# Shaping a minibinder against a DUF5615 protein

The target is a bacterial DUF5615 domain-containing protein.

Target sequence: MRILIDMNLSPRWVEFFQKNDIEAIHWMKVGRPNDADKVIFQFASANDYIVFTNDLDFGAILAATQAKSPSVFQLKSQDLLPDAIGEIVVRCLNQYKNYIEEGSLITFDINKIRVRILPLK

Starting binder sequence: DFSEAEREEAYNALLELLQALKAGKATNAIIDRYLSILEKFSKSPKGDAYLDEAEEKVEKALNQ

Folding the sequences together gives this model.
Amino acid sequence: MRILIDMNLSPRWVEFFQKNDIEAIHWMKVGRPNDADKVIFQFASANDYIVFTNDLDFGAILAATQAKSPSVFQLKSQDLLPDAIGEIVVRCLNQYKNYIEEGSLITFDINKIRVRILPLK
Amino acid sequence: DFSEAEREEAYNALLELLQALKAGKATNAIIDRYLSILEKFSKSPKGDAYLDEAEEKVEKALNQ
Repeated sequence: MRILIDMNLSPRWVEFFQKNDIEAIHWMKVGRPNDADKVIFQFASANDYIVFTNDLDFGAILAATQAKSPSVFQLKSQDLLPDAIGEIVVRCLNQYKNYIEEGSLITFDINKIRVRILPLK
Repeated sequence: DFSEAEREEAYNALLELLQALKAGKATNAIIDRYLSILEKFSKSPKGDAYLDEAEEKVEKALNQ
């Protein structure tokens, strides 16, 4: 399981995932801050990363393209940091590991979690 | 697809989870209970509607 963290989310997520034995890298170490979402998507799909993002555009791209990958973990709030929600995020990833490996969109707010199998309808 | 008891269990599990998170007392067992219920509902065509119902009830209960 490998996590690619979007530019909009804190680099603190990298350290948090690593402490939980999850490989993670922030897009700032891979590409450019102004890279288009499609570039991030293509890199994630080619390298088997889960996209970890708060950008609603990734969900819209999955729906519009009917893509089967990459899997996307979408936070519904920019204020969600590892200290507040990190444990439940890790447990979501572990619980839904098989869905993620086949291609899924997980949408997460603290009181509203959904798992949707790709491609989106 | 889900009985009244199963839908009430989803509400109770989510309520317990959110109360535990707010108090800083969420255990893995509390988290996993809700995530397992969510997985079962996610497989059902009506599952999202039932999860929406549970979430609305919890929001009302926490805002009293």

All structures here are computed, and every effect on binding is a prediction that has not been tested by experiment.

## Contacts from the first and third helices

Trial 1 changes L to Q at position 18 in the binder's first helix, where leucine rests against target loop residues I110 and N111. The predicted binding outlook is strongly negative. The variant has no reliable placement on the target, perhaps because a polar amide is a poor partner for the hydrocarbon side chain of I110. The starting sequence remains the working design.

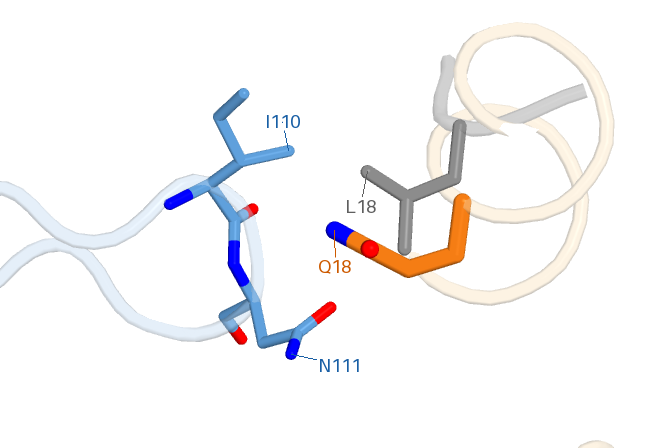
L to Q at position 18 beside target I110 and N111, with the old side chain gray, the new one orange and target residues blue. Only one of the repeated predictions is pictured each time, with dashes for its possible hydrogen bonds; a bond that most other predictions lack is treated as absent in the text.

Trial 2 changes D to S at position 52 in the third helix, where aspartate forms salt bridges with target K112 and R114. If the binder takes on this substitution, its engagement is expected to be severely impaired. No dependable complex emerges. Neutral serine presumably cannot replace a carboxylate that pairs with positive side chains, and D52 stays.

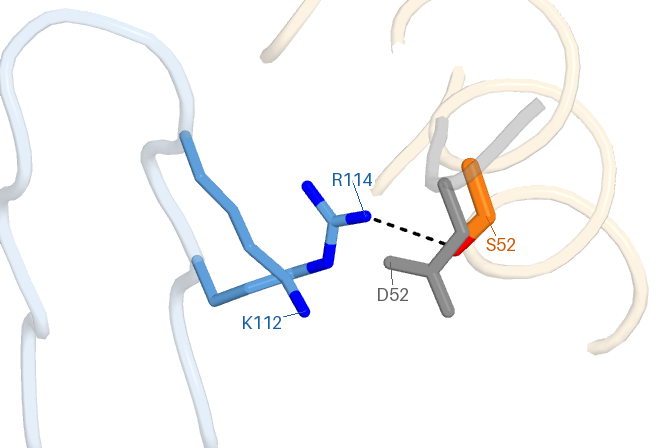
D to S at position 52, with target K112 and R114.

## Along the second helix

Trial 3 changes L to M at position 38, where leucine lies against target Y96 and I113. The binder's predicted grip is thereby loosened, and its bound position becomes uncertain. Methionine is also hydrophobic, so the loss may reflect its longer, more flexible shape.

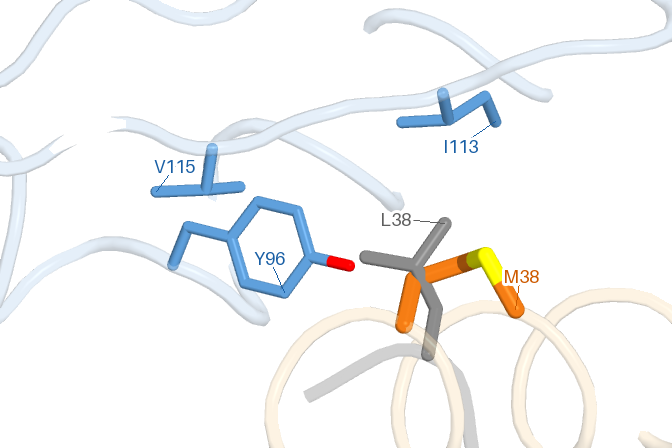
L to M at position 38, with target Y96, I113 and V115.

Trial 4 changes L to A at position 38, at the same contact with target Y96 and I113. If this substitution were made, binding would be compromised, according to the prediction. Again the placement is unresolved. Together, the two variants suggest that both the size and the shape of leucine matter, and L38 is retained.

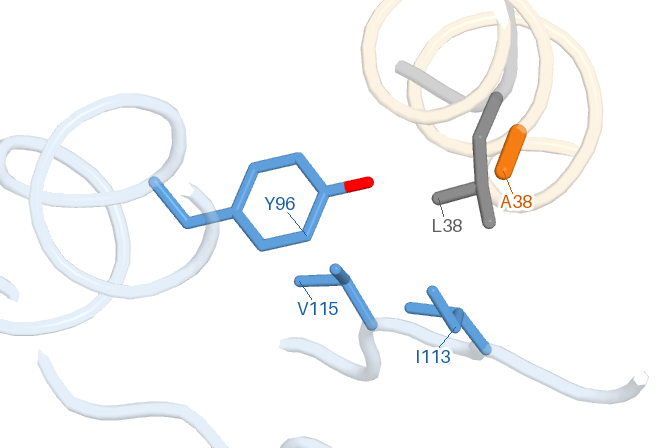
L to A at position 38, with target Y96, I113 and V115.

Trial 5 changes D to Y at position 32, where aspartate lies against target R91 and forms a salt bridge with it. The variant's predicted affinity sinks below that of the working design. Its contacts cannot be assigned reliably, but losing the charge pair is a plausible cause.

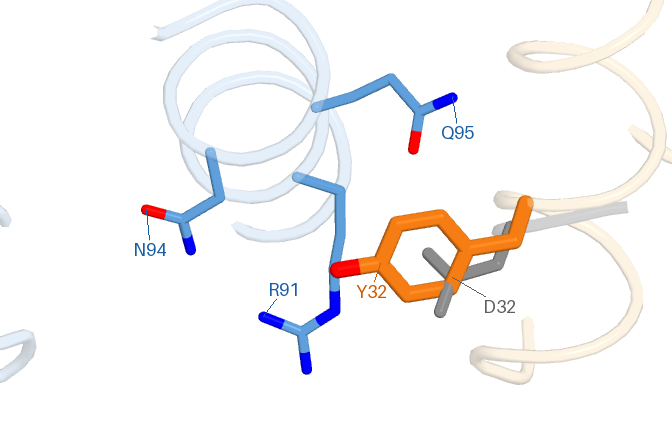
D to Y at position 32, with target R91, N94 and Q95.

Trial 6 changes S to V at position 42, at the end of the second helix, where serine only grazes target V115. The predicted binding outlook is strongly positive. Valine nestles against target Y99, V115 and I117, probably covering a hydrophobic patch that small, polar serine leaves exposed.

Elsewhere, binder K43 gains contact with target Y99, while binder E39 loses its hydrogen bond to that residue. Binder L38 and E55 also lose contact with target Y96 and N111, respectively. V42 enters the working design.

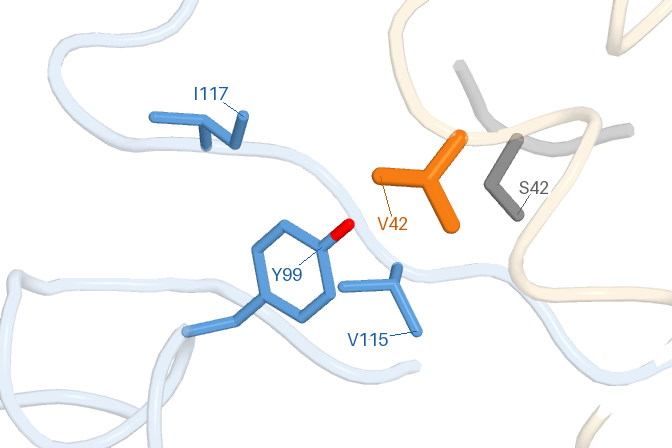
S to V at position 42, with target Y99, V115 and I117.

## Facing the target's helical surface

Trial 7 changes L to F at position 21 in the first helix, where leucine now touches target I88 and I110. With this substitution, the binder's engagement is expected to be enhanced. Phenylalanine keeps the I110 contact and reaches target A84 in place of I88. Binder L17 takes up the contact with target I88, and binder L18 gains one with target I110. The larger ring may help these nonpolar surfaces fit together. F21 joins V42 in the working design.

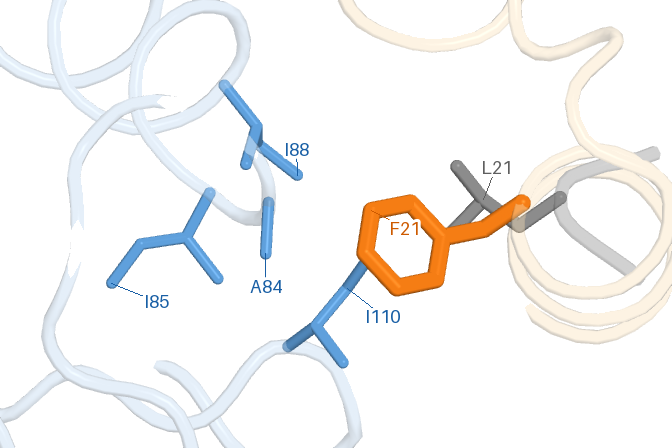
L to F at position 21, with target A84, I85, I88 and I110.

Trial 8 changes S to Q at position 36 in the second helix, where serine just brushes target Q95. The binder's predicted grip stays about as it was. Glutamine also makes only glancing contact with Q95, so its extra length appears to add little. Binder F21 replaces L17 against target I88. The working design keeps S36.

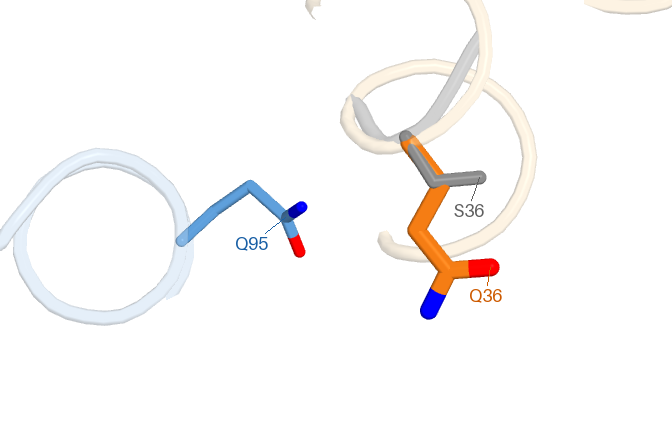
S to Q at position 36, with target Q95.

Trial 9 changes D to W at position 32, the salt-bridge partner of target R91. Were this substitution made, binding would be expected to suffer badly. Tryptophan merely skims target Q95, and the bridge disappears. Binder L17 also loses contact with target I88, and binder D48 loses its salt bridge to target R116. New hydrogen bonds from binder N28 to target R91 and from binder S36 to target Q95 apparently cannot compensate.

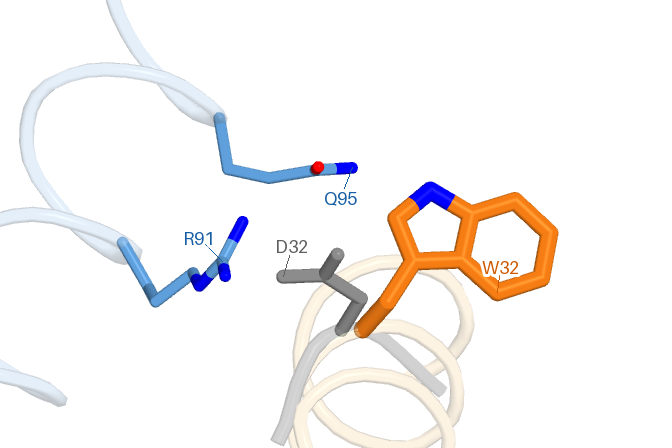
D to W at position 32, with target R91 and Q95.

## Charge pairs and the middle of the interface

Trial 10 changes E to D at position 55 in the third helix, where glutamate lies along target K112 and forms a salt bridge with target R114. The variant's computed affinity falls far below that of the working design. Aspartate keeps the bridge but loses the K112 contact, which suggests that glutamate's extra methylene supplies useful reach.

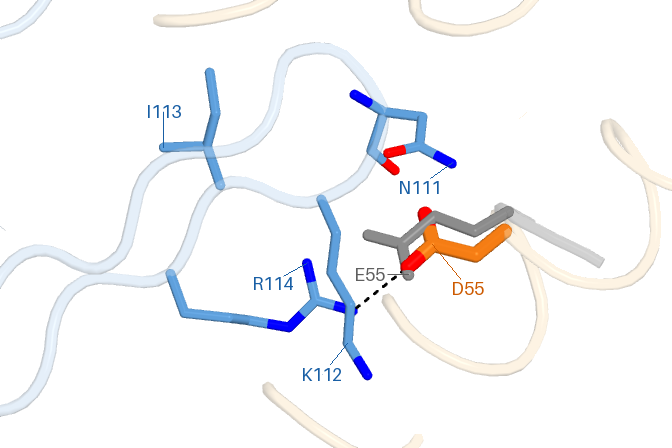
E to D at position 55, with target N111, K112, I113 and R114.

Trial 11 changes L to H at position 35 in the middle of the second helix. Leucine sits among target R91, C92, Q95 and Y96, with a backbone hydrogen bond to Y96. The predicted outlook for binding is sharply negative. No trustworthy bound arrangement is found, and a flat, polar ring probably suits this site poorly.

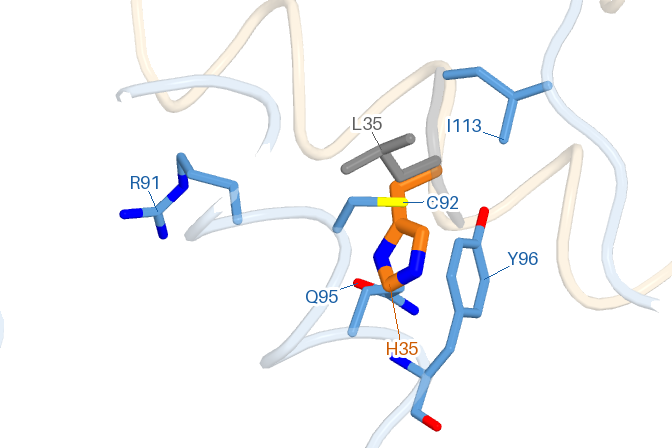
L to H at position 35, overlaid on the earlier design's pose, with target R91, C92, Q95, Y96 and I113.

Trial 12 changes D to T at position 32, again replacing the acid paired with target R91. If the binder takes on threonine, its engagement is predicted to be impaired. The new side chain only brushes target R91 and Q95. Binder S36 gains a hydrogen bond to Q95, and binder F21 replaces L17 against target I88. Since a small residue also loses ground, bulk alone seems unlikely to explain the results at this position.

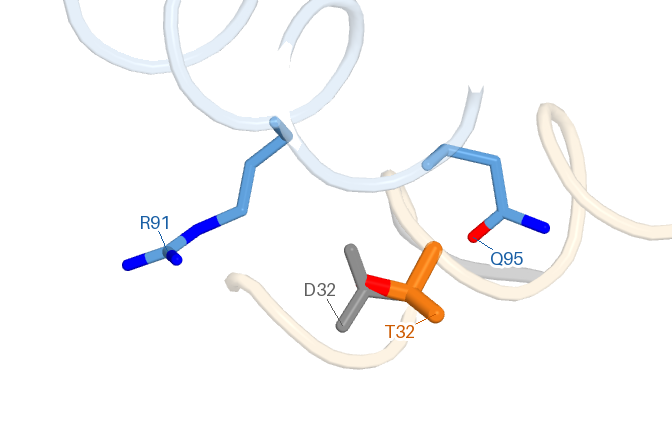
D to T at position 32, with target R91 and Q95.

## Around target I88 and R91

Trial 13 changes I to D at position 31 in the second helix, where isoleucine presses against target I88 and R91. The binder's modeled grip is greatly loosened, and its placement is uncertain. Although a nearby arginine could attract an acid, burying a carboxylate against nonpolar I88 probably costs more than that attraction returns.

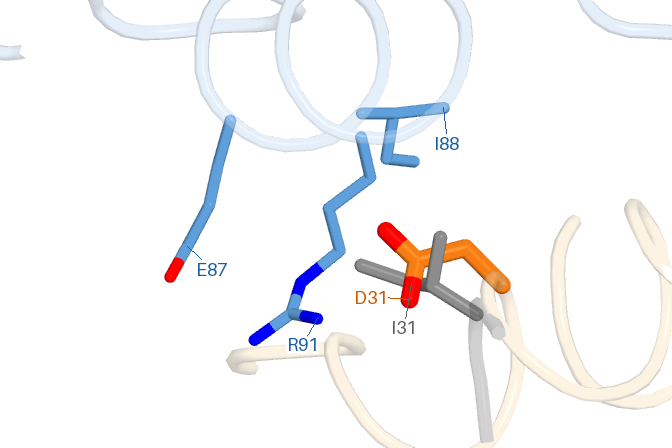
I to D at position 31, with target E87, I88 and R91.

Trial 14 changes L to K at position 17 in the first helix, where leucine contacts target I88. If this change were made, predicted binding would be severely compromised. The complex is too uncertain to reveal new contacts. Lysine may bring a charge into a hydrophobic cluster, or disturb the packing of the binder's own helices.

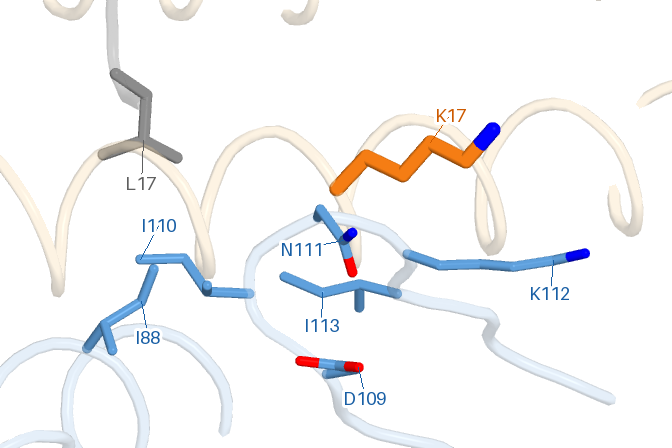
L to K at position 17, overlaid on the earlier design's pose, with target I88 and D109 through I113.

Trial 15 changes L to F at position 35, returning to the leucine among target R91, C92, Q95 and Y96. The variant's predicted affinity drops far below that of the working design. It has no convincing bound position, possibly because the rigid ring, though hydrophobic, is too large for the space.

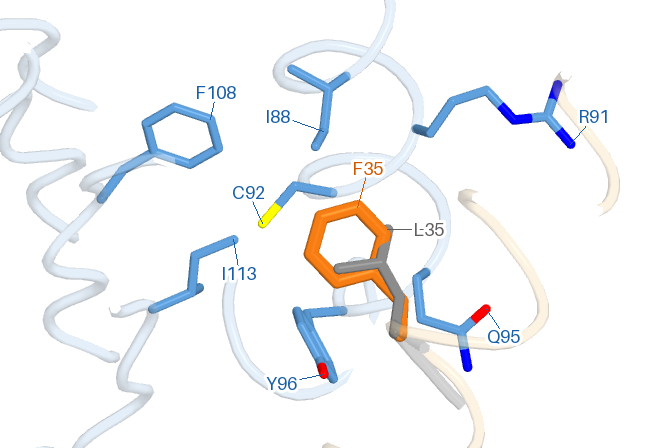
L to F at position 35, with target I88, R91, C92, Q95, Y96, F108 and I113.

Trial 16 changes L to I at position 35, among the same target neighbors. The computed binding outlook is strongly negative, and the placement is again unresolved. Isoleucine matches leucine in size but branches closer to the backbone. Taken with histidine and phenylalanine, it suggests that this site needs leucine's particular shape.

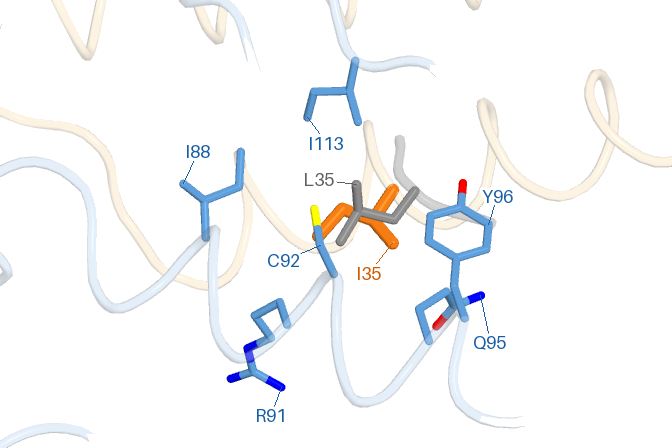
L to I at position 35, with target I88, R91, C92, Q95, Y96 and I113.

Trial 17 changes D to E at position 32, lengthening the acid that pairs with target R91. With glutamate, the binder's engagement is expected to be impaired. E32 keeps the salt bridge and lies against R91, while binder L17 loses contact with target I88. These contacts do not clearly explain the loss. Across all the variants here, aspartate seems to offer the best combination of charge and length.

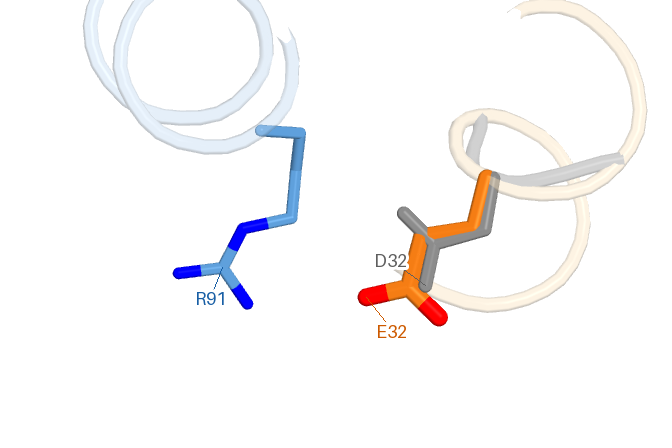
D to E at position 32, with target R91.

## The whole interface

The best design overall carries S to V at position 42 and L to F at position 21. It is predicted to bind far better than the starting design, and its interface is modeled with confidence.

Final binder sequence: DFSEAEREEAYNALLELLQAFKAGKATNAIIDRYLSILEKFVKSPKGDAYLDEAEEKVEKALNQ

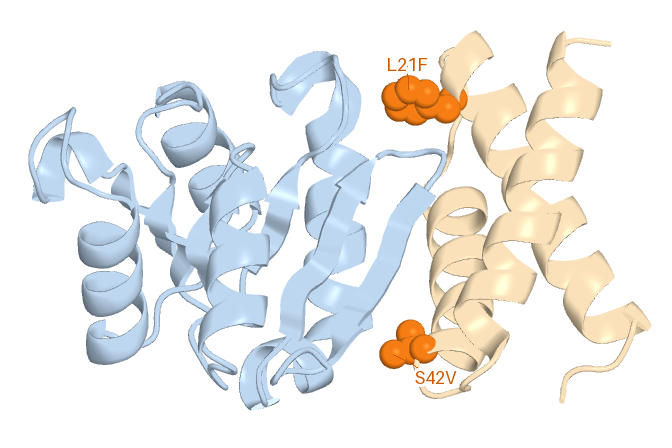
The final complex, with the target pale blue, the binder pale orange and the side chains that differ from the start shown as orange spheres.

The predictions favor a binder that covers the target's nonpolar patches with closely fitting hydrophobic side chains. Valine at binder position 42 meets target Y99 and V115, and phenylalanine at position 21 meets target A84 and I110. Binder L17 and I31 cover target I88, while binder L18 and L38 cover target I110 and I113, respectively. In the middle, position 35 strongly favors leucine over every alternative tried.

The predictions also favor acids of suitable length opposite the target's basic residues: aspartate at position 32 for target R91, and aspartate at 52 and glutamate at 55 for target K112 and R114. They argue against removing these charges or placing polar side chains at positions 17, 18, 31 and 35. Even conservative exchanges at positions 32, 35, 38 and 55 weaken predicted binding, so this target appears to want a match in shape as well as in chemistry.